Shaping an antibody interface against a dinitrogenase iron-molybdenum cofactor protein

A surface that mixes charged and nonpolar side chains poses a chemical problem: a binder must cover the nonpolar parts without stripping water from charges that it cannot pair. The target here, a dinitrogenase iron-molybdenum cofactor protein from Oscillospiraceae, offered such a surface across a helix and its neighbouring strands and loops.

Target sequence: MKIAVTYENGQVFQHFGHTAQFKLYDVENGTVASSQVVDTNGSGHGALAGFLKDRQVDALICGGIGGGAQMALAEAGIRLYAGCQGDADTRVAELLAGTLVSADAATCDHHHGEEHTCGDHGCGHHESGHTCGHC

Starting antibody Fv: VH: QVQLVQSGAEVKKPGSSVKVSCKASGYTSSIAMYSWVRQAPGQGLEYLGYIFLQSGWTNYNDKFKGRVTITADKSTSTAYMELSSLRSEDTAVYYCAREDILTPGLPKNVWGQGTMVTVSS VL: DVVMTQSPLSLPVTLGQPASISCRSSQSLYDSFLGNGLYWFQQRPGQSPRRLIYKASNRASGVPDRFSGSGSGTDFTLKISRVEAEDVGVYYCMQVRYRPRTFGQGTKLEIK

Structure prediction before any mutation:
């Protein structure tokens, strides 16, 4: 299995369509066997679902993501965990431990009845200062 | 063969605090999740929260909000759980458990021996 | 919080006979990437819990093959094909799909 995270400097990058990098995690028996950082080399968000599909990614952790990108990921068979922020390795470990909280995809802005942009939905309610972030 | 050794039993008065330690010995990986679970006498298991050793990220069961603090010391591979404003209903055995998440191999789940905390007047 | 309901809560069994323990969750524990977020634990008298099963059906290292887990979504079962004297204890299911992690009430297995 393979997990991707939108990635910058150890952190979950907040804008899927603009991510310059992904961190890819190879998972075996519920644990990470290896990981690597890969550059998107300027691929736009319309091509990023294909970029991930070509690398056989099964799941994506990201921050904010638009409806078009969500549909492209679903068509590629990629499980989406949106609305995350903070340490990338920790979010992957939470996912594998079953404790990751993620927002409804793209709906973080629509559910509030305001703008159709990524809102500040979080993956957590509250805790000792660290939660999954907003999309 | 990771082993978790917890600190000894404690007797506390209501309104005080207790801090339980959980030290990992043997080979340990760089990233592990420490969970804290308690069991009141004759009762089932109750989840308190967790910490990721490397990052220090925590999460708490809202039932204990404001009373539970979970910390860790990476240099000693030791997790801590502190429970404040103790009440008689906090009398329980407190367990730590460790999951190695970012380490190659089969998933591991190891438990400490438990620490009895008794709260009485 | 996700409610985990075990049945029976008390399970007397004759040595060498099968045993079956049910666990039901108030929400689906199935994830298309992770599978079912359900663990089974055994707690022998006077001991710490140990994990028997992870992801509903996978035996943990060192767990005898007479233990098996099955089920998906909201309904899960732990089976012991032939109960041995060392199997006496309390068995818990725990969901790991949602925060906080929650346990079932426990099932006390006793030898008749």
């Amino acid at each position: 299995m393979k997990i991707a995270v939108t990635y910058e400097n150890g952190q979950v990058f907040q804008h899927f369509g603009h991510t310059a990098q992904f961190k890819l995690y190879d998972v075996e028996n519920g644990t990470v066997a290896s990981s690597q950082v890969v550059d998107t080399n300027g691929s736009g968000h319309g091509a990023l679902a294909g970029f991930l599909k070509d690398r056989q990614v099964d799941a994506l952790i990201c921050g904010g993501i638009g409806g078009g990108a969500q549909m492209a990921l679903a068509e590629a068979g990629i499980r989406l965990y949106a609305g995350c922020q903070g340490d990338a390795d920790t979010r992957v470990a939470e996912l594998l431990a079953g404790t990751l909280v993620s927002a409804d995809a793209a709906t973080c802005d629509h559910h509030h009845g305001e703008e159709h942009t990524c809102g500040d939905h979080g993956c957590g309610h509250h805790e000792s200062g660290h939660t999954c972030g907003h999309c | 063969q990771v082993q978790l050794v917890q600190s000894g039993a404690e007797v506390k008065k209501p309104g005080s605090s207790v801090k339980v330690s959980c030290k990992a010995s043997g080979y340990t990986s760089s990233i592990a999740m420490y969970s804290w679970v308690r069991q009141a006498p004759g009762q089932g298991l109750e989840y308190l929260g967790y910490i990721f050793l490397q990052s220090g990220w925590t999460n708490y069961n809202d039932k204990f909000k404001g009373r539970v603090t979970i910390t860790a010391d990476k240099s000693t591979s030791t997790a801590y759980m502190e429970l404040s404003s103790l009440r008689s209903e906090d009398t329980a055995v407190y367990y730590c458990a460790r999951e190695d998440i970012l380490t190659p191999g089969l998933p591991k789940n190891v438990w400490g021996q438990g620490t009895m905390v008794t709260v009485s007047s | 919080d996700v409610v985990m309901t075990q049945s029976p809560l008390s399970l007397p069994v004759t040595l060498g006979q099968p045993a079956s323990i049910s666990c039901r969750s108030s929400q689906s524990l199935y994830d298309s990437f992770l599978g079912n977020g359900l663990y089974w634990f055994q707690q022998r008298p006077g001991q710490s819990p140990r994990r028997l099963i992870y992801k509903a059906s996978n035996r943990a290292s060192g767990v005898p093959d007479r233990f098996s887990g099955s089920g998906s979504g909201t309904d899960f079962t732990l089976k012991i094909s032939r109960v041995e004297a060392e199997d006496v204890g309390v068995y818990y299911c725990m969901q790991v799909r949602y925060r906080p992690r929650t346990f079932g009430q426990g099932t006390k297995l006793e030898i008749k």

All structures and outcomes described here came from model predictions, and none from experiment. Binder residues carry H: for the heavy chain or L: for the light chain, while target residues have no prefix. Numbering is sequential along each chain and follows no antibody scheme.

At the start, the heavy-chain loops lay against the target helix from D89 to A97, with CDR-H3 also reaching the strand around V32. CDR-L1 covered a patch around M1, A59 and R79. Each variant was made from, and compared with, the incumbent, meaning the best design up to that point.

1. Relative to the incumbent, H:I31V weakened the predicted association with the target. In CDR-H1, isoleucine had rested against D89. Valine is only a methylene smaller, but the variant could not be placed reliably on the target, so its contacts offered no explanation. The starting design remained the incumbent.

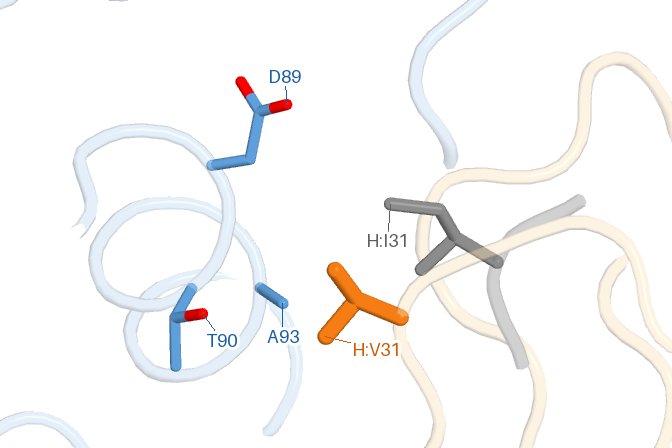
H:I31V is shown beside D89, T90 and A93, with the old side chain gray, the new one orange and target residues blue. In every panel, a dashed line is a polar contact in that particular model; the text counts only contacts that most of the models share.

2. Following H:F52L, modelled binding was reduced. The phenylalanine in CDR-H2 had lain across T90, A93 and E94 of the helix. No dependable pose emerged for leucine, so the idea that a flat ring covers this stretch better than a branched chain was only an inference. Phenylalanine stayed.

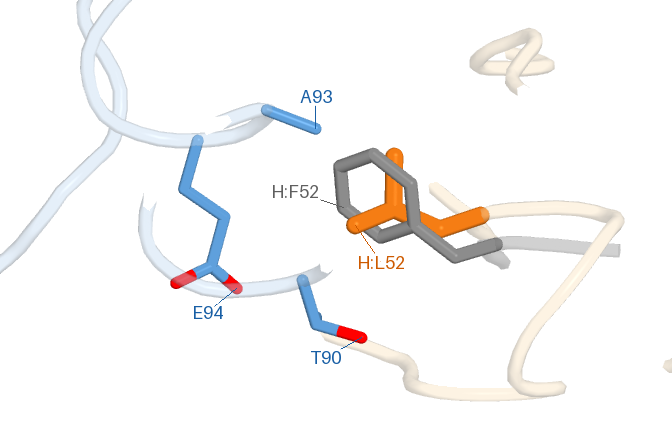
H:F52L is shown with target residues T90, A93 and E94.

3. Set against the incumbent, the H:W57T variant was predicted to bind tighter. Tryptophan at this CDR-H2 position had leaned on R91, whereas threonine formed a hydrogen bond to it. A small hydroxyl-bearing side chain plausibly suited this charged part of the helix better than a bulky indole. The variant became the incumbent.

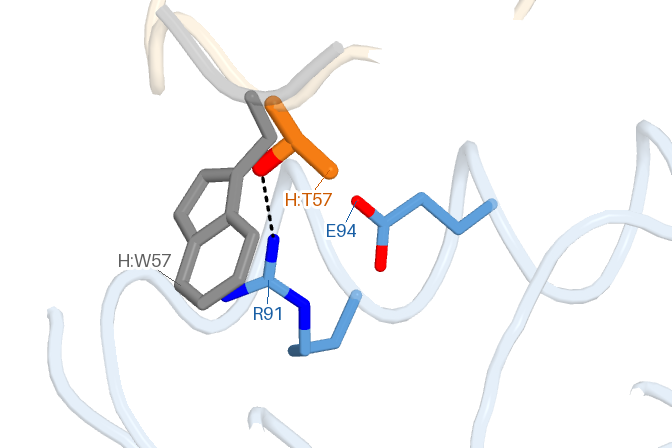
H:W57T is shown near R91 and E94, with the old binder laid onto the new pose.

4. The mutation L:V96I did not appreciably alter the computed association. Both valine and isoleucine at this CDR-L3 position only grazed A97 and G98, so the extra carbon apparently found nothing further to bury. Valine was retained.

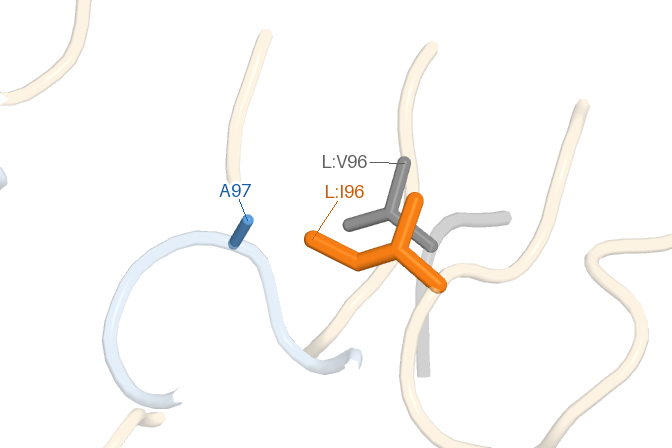
L:V96I is shown with target residue A97.

5. After L:F33L, predicted binding was enhanced. The CDR-L1 phenylalanine had contacted M1, I3, D58, A59 and L95. Leucine kept M1, D58 and A59, gave up I3 and L95, and reached Y81. Since the smaller side chain did better, fit probably mattered more than bulk in this patch. The mutation was carried forward.

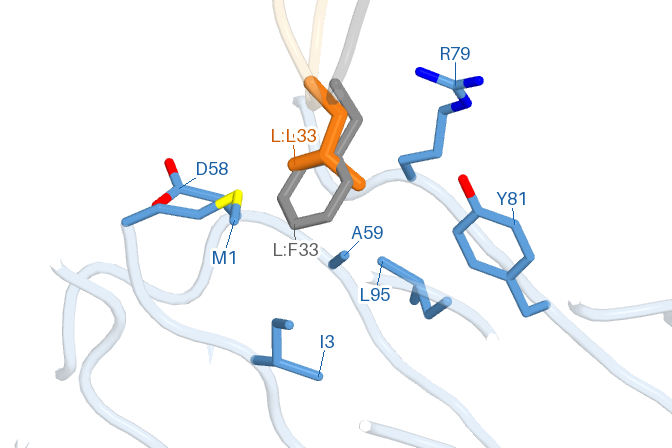
L:F33L is shown among target residues M1, I3, D58, A59, R79, Y81 and L95.

6. The variant combining H:F52T, H:T57H and H:I101T was expected to bind more weakly than the incumbent. At H:52, ring packing against A93 and E94 gave way to faint contact with E94 and T99. H:T57, which in this incumbent hydrogen-bonded to E94, became a histidine resting on V101. In CDR-H3, H:I101 had packed against A93 and L96; threonine kept L96, hydrogen-bonded to the A93 backbone and paired backbone to backbone with V32. Lost packing along the helix may have outweighed the new bonds, but no single mutation could be blamed. None was kept.

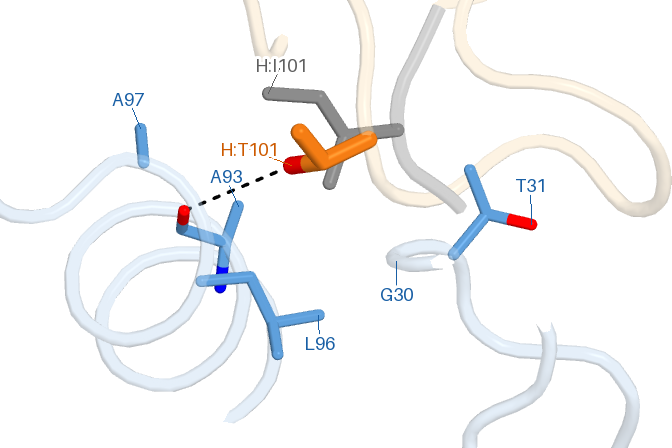
H:I101T is shown with target residues G30, T31, A93, L96 and A97.

7. Made on the current incumbent, H:I31V left the predicted association about the same. Isoleucine had touched D89 and T90, and valine touched D89 and A93, apparently an even trade. The penalty seen in variant 1 was therefore not a fixed property of this mutation. Isoleucine stayed.

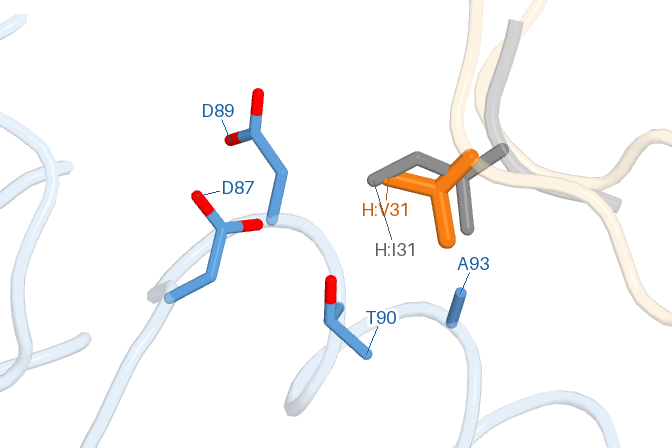
H:I31V is shown with target residues D87, D89, T90 and A93.

8. Following H:P104V, H:G105Q and L:D31W, computed binding was greatly reduced. In CDR-H3, H:104 stayed marginal, brushing A33 instead of V32, while glutamine at H:105 lost the hydrogen bond that the glycine backbone had made to T31. In CDR-L1, the salt bridge from L:D31 to R79 disappeared. The tryptophan hydrogen-bonded to Y81 and lay against Y81, L95 and G98, and elsewhere H:M33 met A97, L:L34 met M1 and L:R99 met V101. This added packing apparently could not repay the lost polar interactions, although their separate costs were unresolved. The incumbent stood.

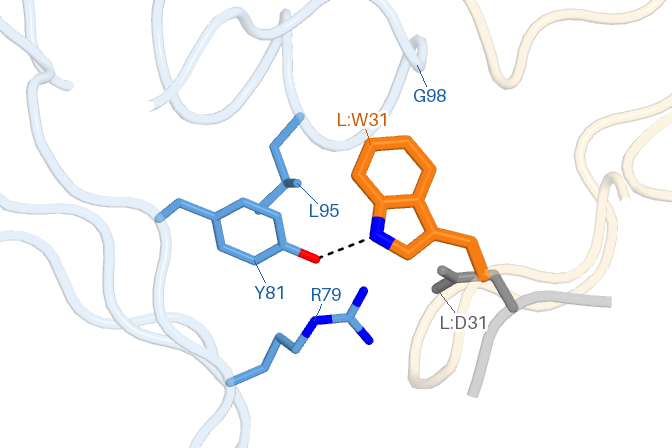
L:D31W is shown with target residues R79, Y81, L95 and G98.

9. The H:L102V variant and the incumbent were predicted to bind about equally. Leucine in CDR-H3 had spanned V32, D89 and A93, while the shorter valine reached only V32. This suggested that the helix contacts of this side chain contributed little. Leucine was retained.

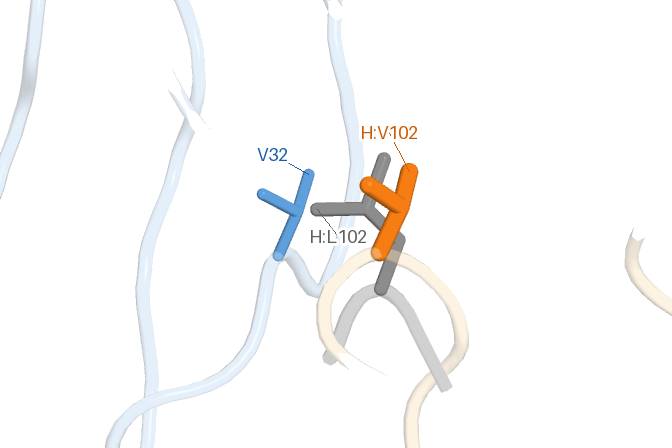
H:L102V is shown beside V32, with the old binder laid onto the new pose.

10. Together, L:D31S, L:S32D and L:V96L weakened the modelled association. Previously R79 had received a salt bridge from L:D31 and a hydrogen bond from L:S32. Afterwards L:D32 supplied the bridge, but L:S31 had no lasting contact. Leucine at L:96 skimmed A97 and G98 as valine had, and L:L33 gained contact with L95. Moving the acid may have left R79 less well held, though the leucine could also have contributed. The variant was dropped.

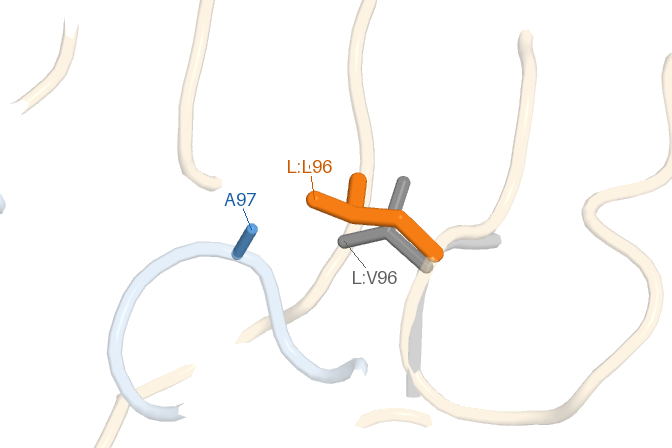
L:V96L is shown with target residue A97.

11. With H:I101F, predicted binding was enhanced. Isoleucine in the incumbent had covered A93 and L96. Phenylalanine covered these and A97, and its backbone hydrogen-bonded to that of V32. The ring plausibly filled this nonpolar site between helix and strand more completely. Contacts alone did not settle the matter, because isoleucine had shown the same set in the starting design. This variant became the incumbent.

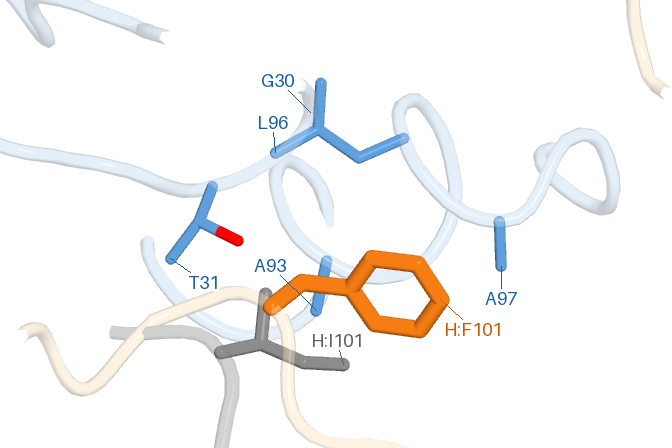
H:I101F is shown with target residues G30, T31, A93, L96 and A97.

12. On this background, the H:I31V variant was expected to bind about as well as the incumbent. Valine preserved the contacts of isoleucine with D89 and T90. H:L102 lost touch with A93 at no evident cost, in agreement with variant 9. The incumbent was unchanged.

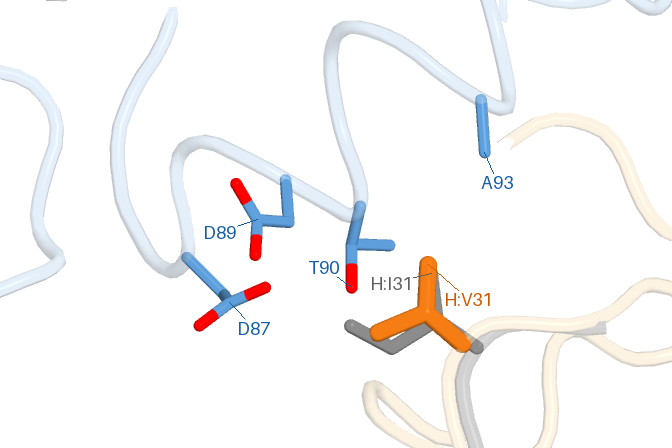
H:I31V is shown near target residues D87, D89, T90 and A93.

13. Relative to the incumbent, L:R97K made no clear difference to the predicted association. Arginine and lysine in CDR-L3 each made only glancing contact with G98. The exchange preserved the charge at a peripheral position, which probably explained its neutrality. Arginine stayed.

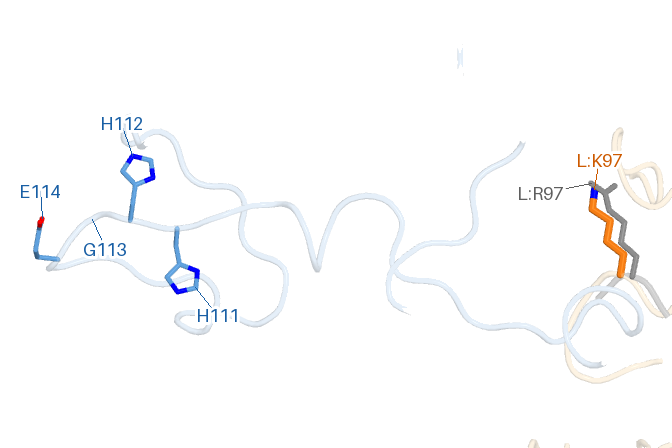
L:R97K is shown with the target's H111, H112, G113 and E114.

14. Following H:F52Y, H:S55D and L:R99L, modelled binding was enhanced. Tyrosine kept the ring contacts with A93 and E94, added T90 and hydrogen-bonded to T99. Nearby in CDR-H2, H:S55 had scarcely reached T90, R91 and E94, whereas aspartate settled against T90 and formed a salt bridge with R91. In CDR-L3, an arginine loosely adjoining T99 and V101 became a leucine packed against T99. Elsewhere H:M33 met A97, and hydrogen bonds formed from H:T57 to R91 and from the H:G105 backbone to T31. Each mutation offered a plausible benefit, but none was tested alone. All three were carried forward.

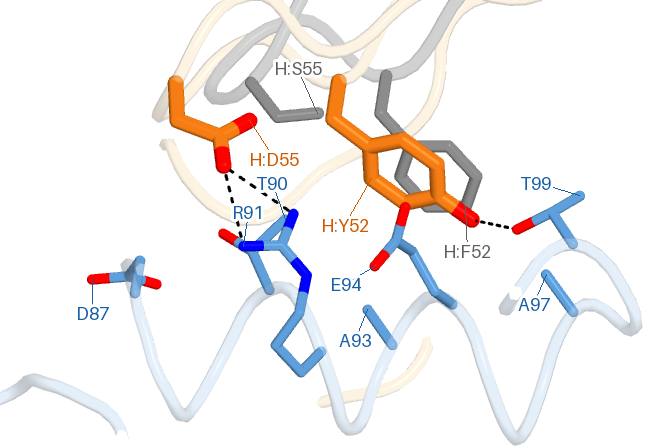
H:F52Y and H:S55D are shown with target residues D87, T90, R91, A93, E94, A97 and T99.

15. Compared with the incumbent, H:Y52Q weakened the computed association. Glutamine still lay against T90 and E94 but lost the A93 contact and the hydrogen bond to T99. Packing of H:D55 against T90 and of H:P104 against A33 also lapsed. As with leucine and threonine earlier, the result was consistent with a preference for an aromatic ring here. Tyrosine was retained.

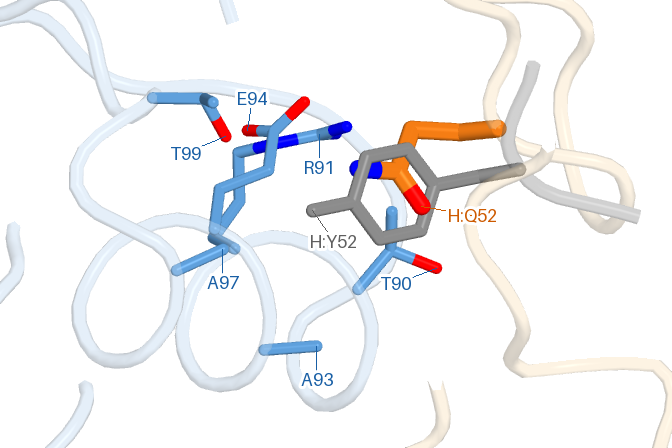
H:Y52Q is shown with target residues T90, R91, A93, E94, A97 and T99.

16. After H:F101R, H:G105D and L:Y54F, predicted binding was reduced. Arginine preserved the backbone pairing with V32 and the contacts with L96 and A97, and added a hydrogen bond to the G30 backbone. Aspartate at H:105 lost the glycine's bond to T31 and found no stable partner. At framework position L:54, slight contact with N29 became closer packing. The pose shifted, separating H:M33 from A97 and H:P107 from T31. Placing a charge against nonpolar residues or replacing the flexible glycine could each have been costly, but the effects could not be separated. The variant was set aside.

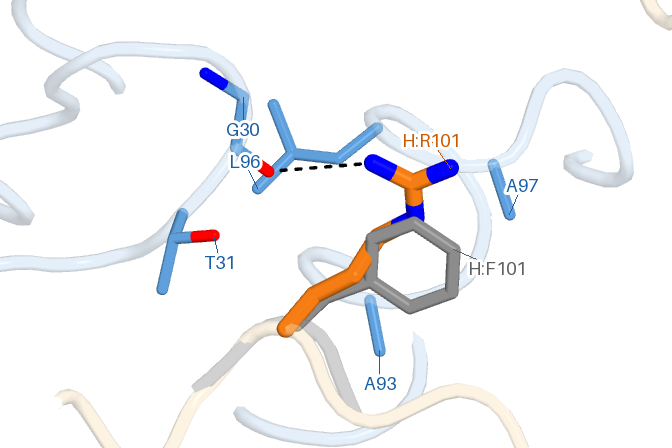
H:F101R is shown with target residues G30, T31, A93, L96 and A97.

17. The H:S30A variant and the incumbent were predicted to bind much the same. Neither serine nor alanine at this CDR-H1 position kept contact with the target, so removing the hydroxyl presumably cost the interface nothing. Serine stayed.

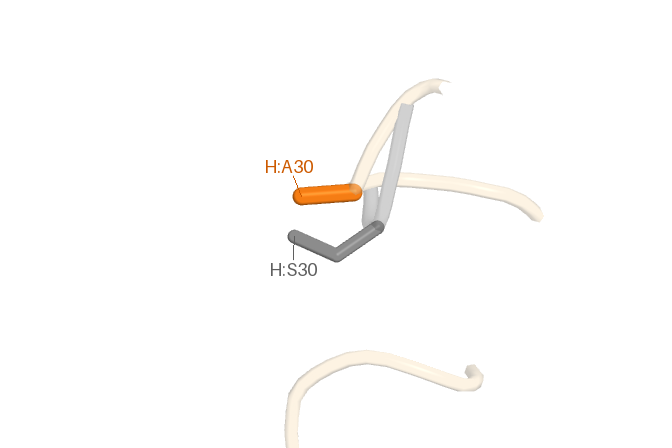
H:S30A is shown with no target residue close enough to be drawn.

The best design overall was variant 14, which carried H:F52Y, H:S55D, H:W57T, H:I101F, L:F33L and L:R99L. In the predictions it ranked far above the start, and its interface was modelled with confidence.

Final sequence: VH: QVQLVQSGAEVKKPGSSVKVSCKASGYTSSIAMYSWVRQAPGQGLEYLGYIYLQDGTTNYNDKFKGRVTITADKSTSTAYMELSSLRSEDTAVYYCAREDFLTPGLPKNVWGQGTMVTVSS VL: DVVMTQSPLSLPVTLGQPASISCRSSQSLYDSLLGNGLYWFQQRPGQSPRRLIYKASNRASGVPDRFSGSGSGTDFTLKISRVEAEDVGVYYCMQVRYLPRTFGQGTKLEIK

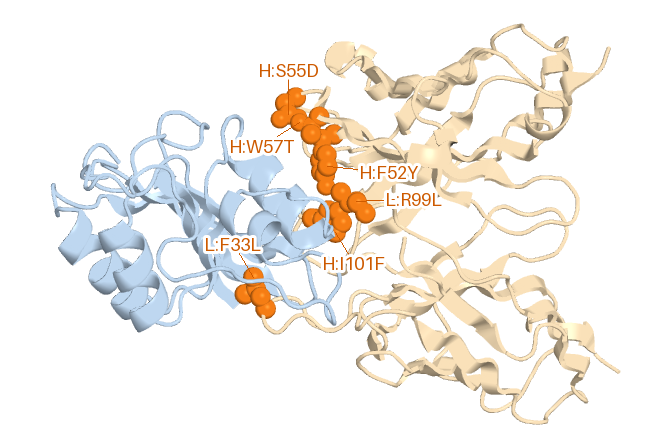
The whole final complex is shown with the target pale blue, the binder pale orange and the side chains that differ from the start as orange spheres.

Along the target helix, the predictions favored aromatic side chains at H:52, over T90, A93 and E94, and at H:101, over L96 and A97, where the binder backbone also paired with V32. Near R91 they favored small polar partners, with threonine at H:57 supported on its own. Aspartate at H:55, the tyrosine hydroxyl at H:52 and leucine at L:99 were supported only as a group. In CDR-L1 they preferred leucine to phenylalanine at L:33, against M1, A59 and Y81.

The predictions also favored keeping aspartate at L:31 opposite R79 and glycine at H:105 beside T31, and avoiding polar or charged side chains at H:101, although this evidence came from combined mutations. Removing the ring at H:52 was disfavored in every variant that did so. Conservative single mutations at H:30, H:102, L:96 and L:97 made little difference, and valine at H:31 never helped. Overall, the modelled target rewarded well-fitted nonpolar side chains and acidic partners for its arginines more than added contact alone.